# Nanobody variants against a TfoX C-terminal domain-containing protein

The target is a TfoX C-terminal domain-containing protein from Alphaproteobacteria.

Target sequence: MSDLETLPNIGKVLARRLQTAGIGSSAELRRLGDAAAFRRLRAVLPDDACVSTRLALAGAVRGVRWHDLDPALRQKLAAEAKAPS

Starting nanobody (VHH), numbered sequentially along the chain: EVQLVESGGGLVQPGGSLTLSCAASGFTSSIVVMAWYRQAPGKKRELVAGVSSSGSTSYMDSVKGRFTISRDNAKNSVYLQMNSLRAEDTAVYYCAAKHVDNPDSLYWGQGTLVTVSS

Computed backbone of the complex, before any changes:
């Protein structure tokens, strides 16, 4: 088991998707950043790249549960996730 | 009944050390992750360090090299060794556990206060 699941908002399914996209550790996810990680997920697994995934990644990188993200940031990221790639 | 009981908090001077302990009881199957979160006044609760059942660890950047998380699977216990403490580390520290049967939710302890003040 990778250390990805030690981060908030990341369970077994999202951890596996990140690994499929070549992101195998919490250190790598934090180095890459949530926006870039989401773009890589979208490129590799487009059907799995949804608003909930975008918010989960933002919270994970910041060390907080996604519903604790600033509301303005949540709105911005949700709009980003809905935009065509 | 599932319980997480923290101990080891207290008042310490900057540069000092504390060890936090957390014992989990009442879990009937595997605890996948144990972690420490903290919440400073006016802030959101944030991950400090986590450890998986296989021993994989993660740390927030501001504590790397100063804090060490460890886990005793036989006792369902997690520890946080905190060295080189700073005023910014002042917070209520919460033990958290992720259970194999409910992997989308964290169980929380009641918290233990750590105050770093001269």
């Amino acid at each position: 088991m990778s250390d990805l699941e030690t981060l908030p908002n990341i369970g077994k399914v999202l951890a596996r998707r990140l690994q499929t996209a070549g992101i195998g550790s919490s250190a790598e996810l934090r180095r890459l950043g949530d926006a870039a990680a989401f773009r890589r997920l979208r490129a590799v697994l487009p059907d799995d790249a949804c608003v909930s995934t975008r918010l989960a990644l933002a919270g994970a990188v910041r060390g907080v549960r996604w519903h604790d993200l600033d509301p303005a940031l949540r709105q911005k990221l949700a709009a980003e996730a809905k935009a065509p790639s | 009944e599932v319980q997480l009981v923290e101990s080891g908090g207290g008042l310490v001077q900057p540069g000092g050390s504390l060890t936090l302990s957390c014992a989990a009881s009442g879990f009937t199957s595997s605890i996948v992750v144990m972690a420490w979160y903290r919440q400073a006044p006016g802030k959101k609760r944030e991950l400090v360090a986590g450890v998986s059942s296989s021993g994989s660890t993660s740390y927030m950047d501001s504590v790397k090299g100063r804090f060490t998380i460890s886990r005793d699977n036989a006792k369902n216990s997690v520890y946080l060794q905190m060295n080189s403490l700073r005023a910014e580390d002042t917070a209520v520290y919460y033990c958290a556990a992720k259970h194999v049967d409910n992997p989308d939710s964290l169980y929380w302890g009641q918290g233990t206060l750590v105050t770093v003040s001269s």

All structures and binding effects here are computed, so they are plausible estimates rather than measurements.

1. By the model's reckoning, the S58→I variant is a weaker binder than the starting design. In the binder's CDR2, S58 hydrogen-bonds to target T6, whereas with isoleucine the complex cannot be placed reliably. Loss of the hydroxyl is a likely cause, and the starting sequence remains the working design.

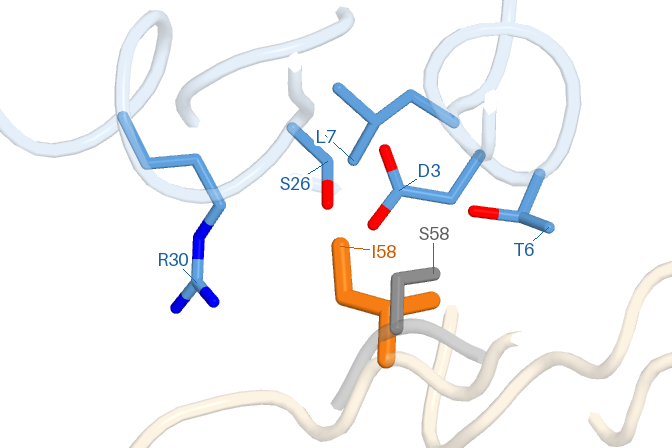
S58→I near target D3, T6, L7, S26 and R30, with the old side chain gray, the new one orange and target residues blue. Here and below, any dashes link polar atoms that lie close in one sampled model; only those that persist from model to model count as bonds in the text.

2. Should S56→Y be made, recognition of the target is expected to deteriorate sharply. S56 in CDR2 hydrogen-bonds to the backbone of target M1 and rests against target D3. The tyrosine variant has no dependable binding geometry, perhaps because the ring is too bulky and carries its hydroxyl too far out to replace serine's.

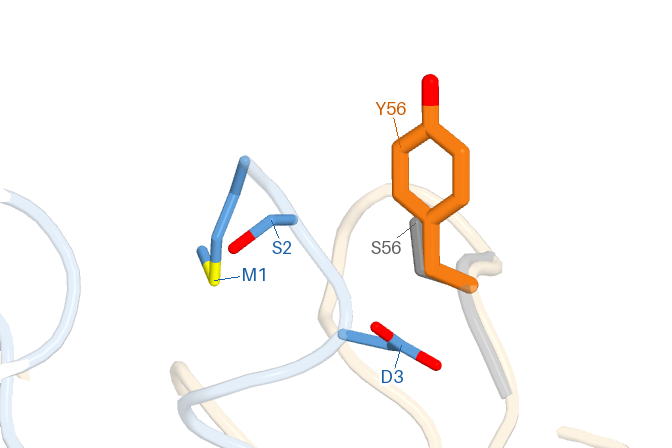
S56→Y laid onto the earlier design's pose, beside target M1, S2 and D3.

3. S54→F appears to impair predicted binding severely. S54, also in CDR2, only brushes target M1. Phenylalanine might seem a good partner for methionine, but no convincing complex emerges, which suggests that this part of the loop does not accommodate a large hydrophobic group.

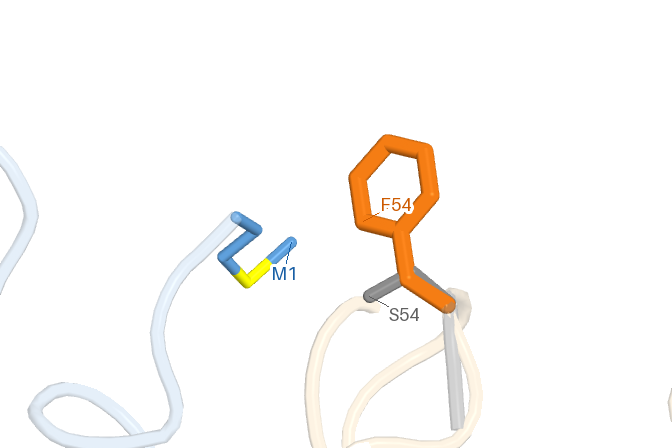
S54→F superimposed on the earlier design's pose, with target M1.

4. For variant G50→I, computed affinity is far lower than for the working design. G50 in CDR2 lies just within reach of target T6, and with isoleucine the binder's placement becomes uncertain. Glycine has no side chain, so a branched replacement may obstruct the target's approach or crowd the binder's own residues.

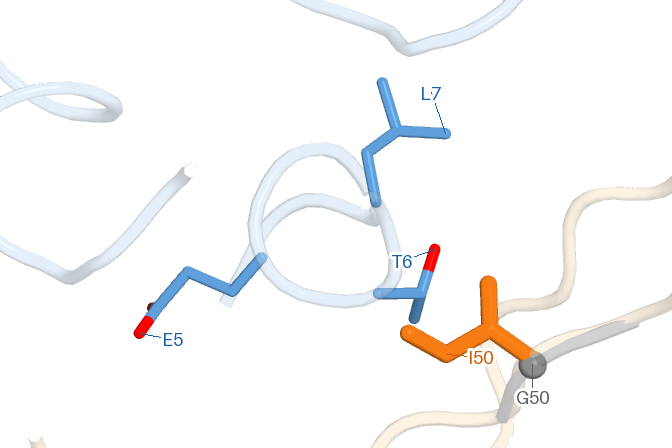
G50→I laid onto the earlier design's pose, near target E5, T6 and L7.

5. With P103→S introduced, the binder's predicted affinity rises. P103 in CDR3 makes no consistent contact, while serine lightly touches target I10, G11 and K12. Replacing proline frees the backbone and restores its amide hydrogen, which may let CDR3 settle closer to this stretch. The variant becomes the working design.

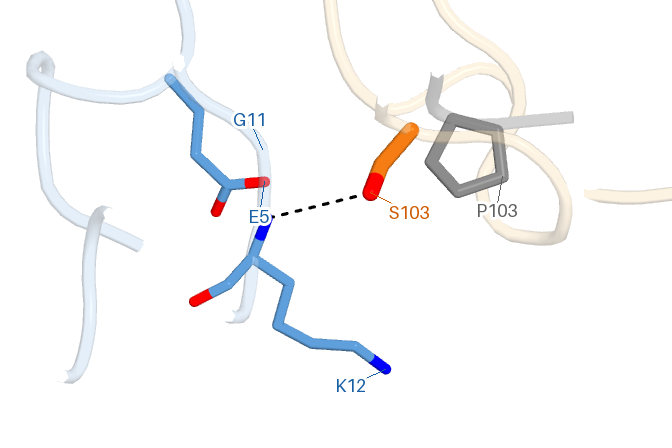
P103→S with target E5, G11 and K12.

6. In terms of modelled binding, the S54→V variant is impaired. Valine grazes target M1 from CDR2 just as serine does, so the contacts do not explain the decline. Together with the phenylalanine result, it suggests a preference for a small polar residue, and S54 stays.

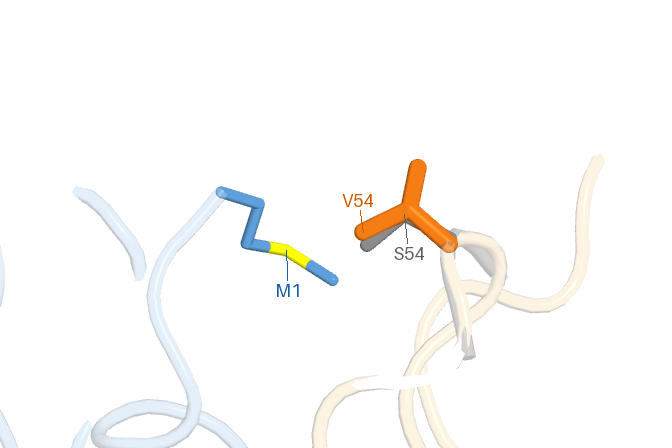
S54→V beside target M1.

7. The model rates the S58→T variant a stronger binder than the working design. Threonine keeps the CDR2 hydrogen bond to target T6, adds hydrogen bonds to target D3 and S26, and also lies against that serine. Elsewhere, binder D61 gains a salt bridge with target R30. Threonine is branched like isoleucine but retains a hydroxyl, so the benefit plausibly comes from adding a little bulk while preserving polar bonding. T58 is carried forward.

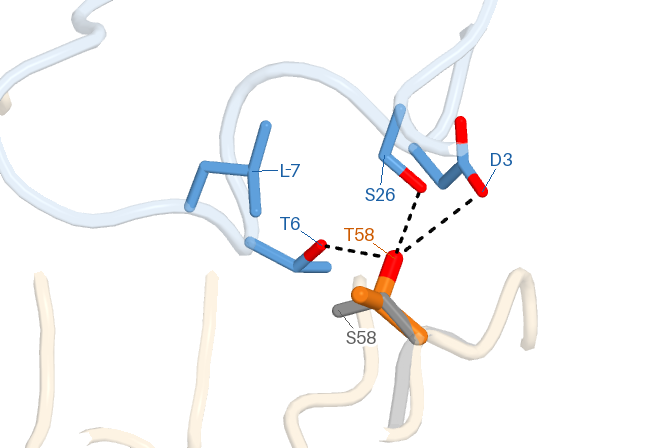
S58→T among target D3, T6, L7 and S26.

8. If G50→L is made, recognition is predicted to deteriorate greatly. The glancing contact between this CDR2 glycine and target T6 gives way to a complex with no settled arrangement. Leucine branches farther from the backbone than isoleucine does, so the trouble seems to extend beyond one side-chain shape.

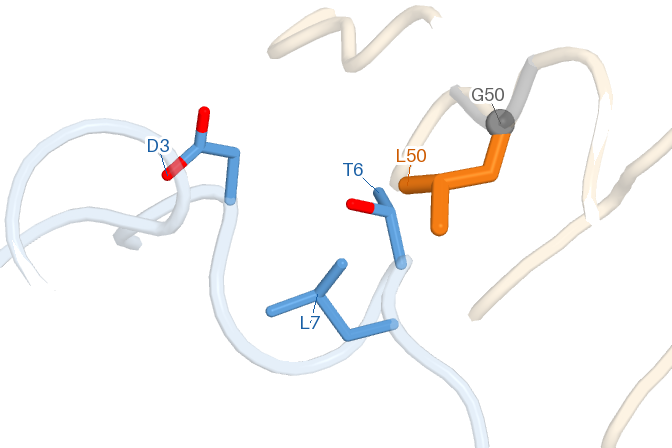
G50→L overlaid on the earlier design's pose, with target D3, T6 and L7.

9. K98→W appears, in the prediction, to impair binding heavily. K98 in CDR3 hydrogen-bonds to the backbone of target E5 and I10, and the tryptophan variant cannot be positioned with confidence. Lysine's flexible chain ends in an ammonium group suited to backbone carbonyls, an arrangement that a rigid indole probably cannot reproduce.

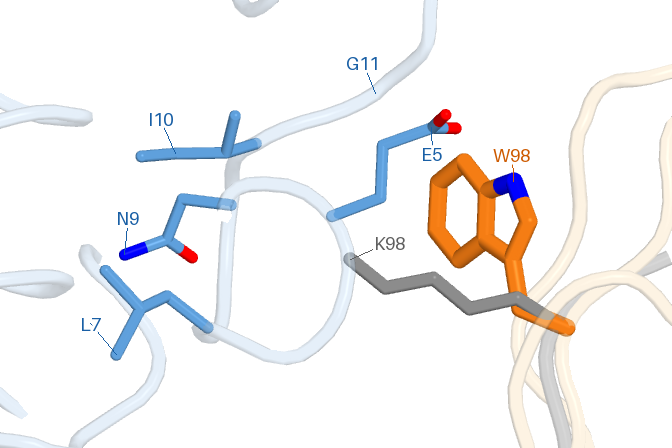
K98→W laid onto the earlier design's pose, near target E5, L7, N9, I10 and G11.

10. Variant S52→R has much lower predicted affinity than the working design. S52 in CDR2 makes only marginal contact with target M1 and T6. Arginine could in principle pair with the nearby acidic target residues D3 and E5, but no trustworthy pose results. Its broad, charged tip may be hard to fit here.

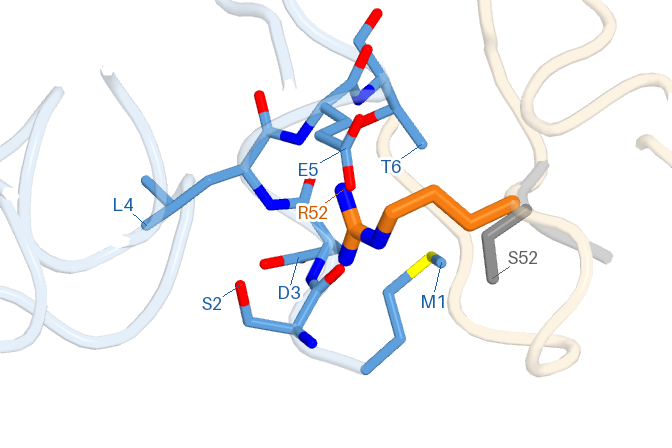
S52→R superimposed on the earlier design's pose, along target M1 through T6.

11. With D104→Q introduced, computed affinity falls steeply. Both residues at this CDR3 position merely skim target G11. Farther away, however, binder T58 loses its packing against target S26, and binder D61 loses its salt bridge with target R30. The local contact does not account for so large an effect, though aspartate may help set the loop's shape or the binder's orientation.

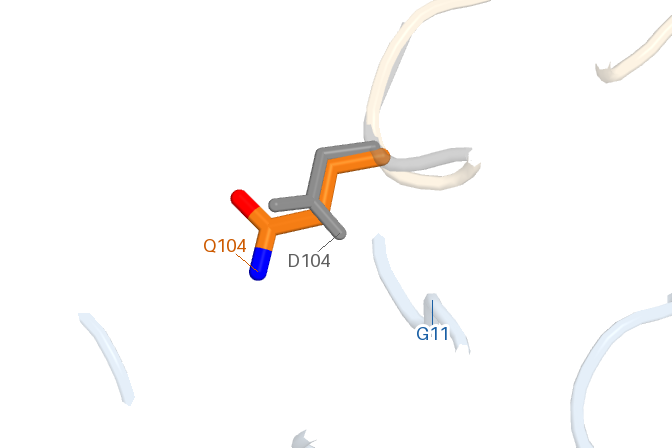
D104→Q beside target G11.

12. Binding-wise, the V51→L variant is predicted to be impaired. Either side chain at this CDR2 position has minimal contact with target T6. Binder V32 gains packing against target M1 and binder S54 gains a hydrogen bond to its backbone, while binder T58 stops packing against target S26. Leucine may shift the loop at a cost that the added contacts do not repay, and V51 is retained.

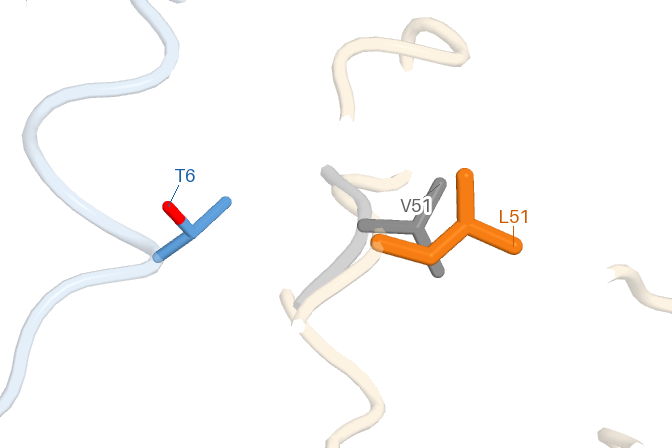
V51→L beside target T6.

13. By the model's estimate, the S52→M variant binds more strongly than the working design. Where serine hardly reaches target M1 and T6, methionine extends from CDR2 to lie against target D3, E5 and T6. Binder T58 now packs against target T6 instead of S26, and binder S56 gives up its packing against target D3. Unlike arginine, methionine offers length without a bulky charged end, which may let it follow this surface. M52 joins the working design.

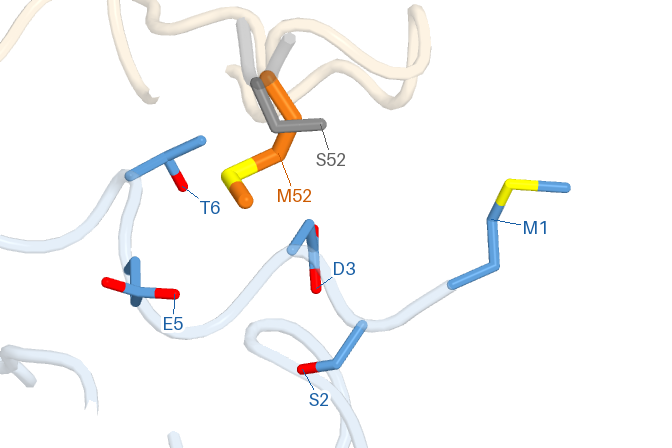
S52→M with target M1, S2, D3, E5 and T6.

14. Should S103→F be made, recognition is expected to deteriorate markedly. In the current working design, S103 in CDR3 sits against target G11 and hydrogen-bonds to the backbone of target K12. Phenylalanine leaves the binding mode unresolved. As with proline, there is no hydroxyl, and the ring is probably too large for so close an approach to the target backbone.

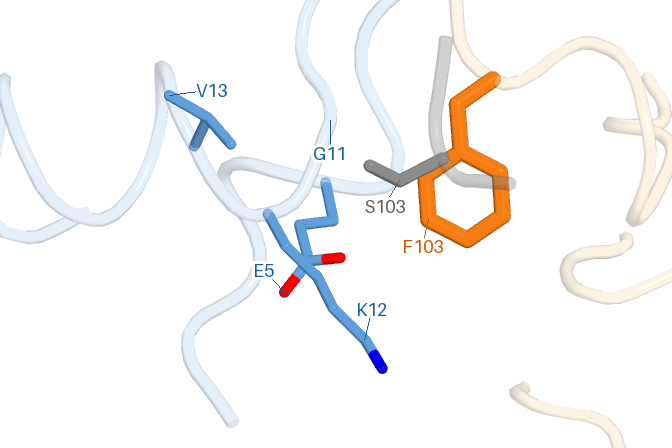
S103→F overlaid on the earlier design's pose, near target E5, G11, K12 and V13.

15. T58→H appears to impair modelled binding. From CDR2, threonine hydrogen-bonds to target D3 and T6 and packs against the latter. Histidine instead leans on target L7 and S26 and hydrogen-bonds to that serine. These contacts seem a poor exchange, consistent with a preference for a compact hydroxyl-bearing residue, so T58 stays.

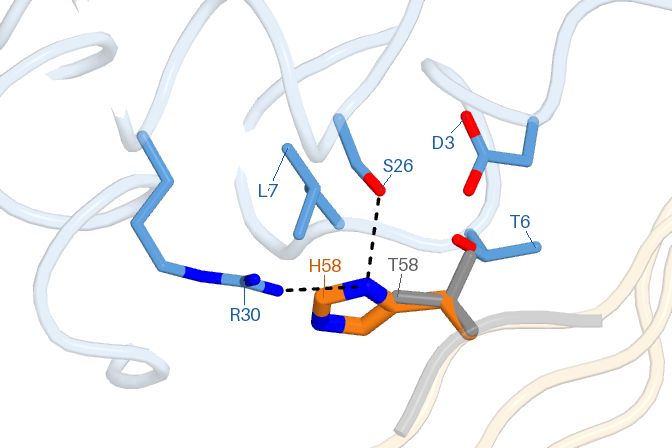
T58→H among target D3, T6, L7, S26 and R30.

16. For variant G50→N, predicted affinity is far below that of the working design. Glycine's faint contact with target T6 is again replaced by an ill-defined complex. Polar asparagine fares badly at this CDR2 site, as do isoleucine and leucine, which points to limited space or a need for glycine's backbone freedom.

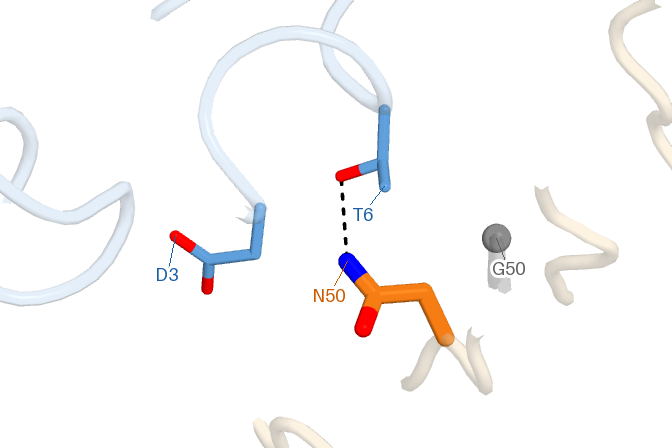
G50→N laid onto the earlier design's pose, with target D3 and T6.

17. With D104→Y introduced, expected affinity falls. The light CDR3 contact moves from target G11 to V13, and packing against target D3 passes from binder M52 to binder S56. The ring thus finds little to engage. Both tyrosine and glutamine remove a short, negatively charged side chain, which may be what this position needs, and D104 is kept.

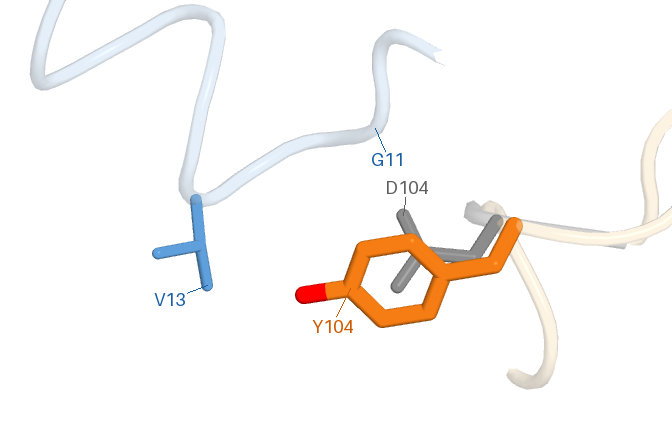
D104→Y with target G11 and V13.

The best design overall is S52→M + S58→T + P103→S. It has a confidently modelled interface and is predicted to bind far better than the starting design.

Final sequence: EVQLVESGGGLVQPGGSLTLSCAASGFTSSIVVMAWYRQAPGKKRELVAGVMSSGSTTYMDSVKGRFTISRDNAKNSVYLQMNSLRAEDTAVYYCAAKHVDNSDSLYWGQGTLVTVSS

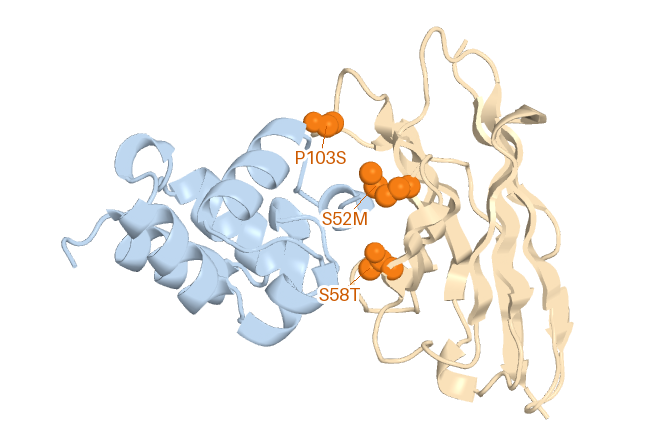
The final complex, with the target pale blue, the binder pale orange and the side chains of S52→M + S58→T + P103→S as orange spheres.

The predictions favor a binder that fits closely around the target's N-terminal stretch. In CDR2, that means a flexible, uncharged M52 against target D3, E5 and T6, and a compact T58 hydrogen-bonding to target D3 and T6. Small polar serines at binder positions 54 and 56 meet target M1. In CDR3, K98 donates hydrogen bonds to the backbone of target E5, L7 and I10, while a small S103 fits beside target G11 and bonds to the backbone of target K12.

Other binder residues contribute in the final model but are untested by substitution. V33 packs against target E5 and T6, and L47 against target L7, P8 and G63, with a backbone hydrogen bond to that glycine. Framework residues K44, M60 and W108 rest against target D68, R30 and R65, respectively.

The predictions also favor keeping binder G50, V51 and D104 despite their sparse contacts, since a light touch need not mean room to grow. They disfavor aromatic side chains at binder positions 54, 56, 98, 103 and 104, as well as arginine at 52, valine at 54, isoleucine or histidine at 58, and proline at 103.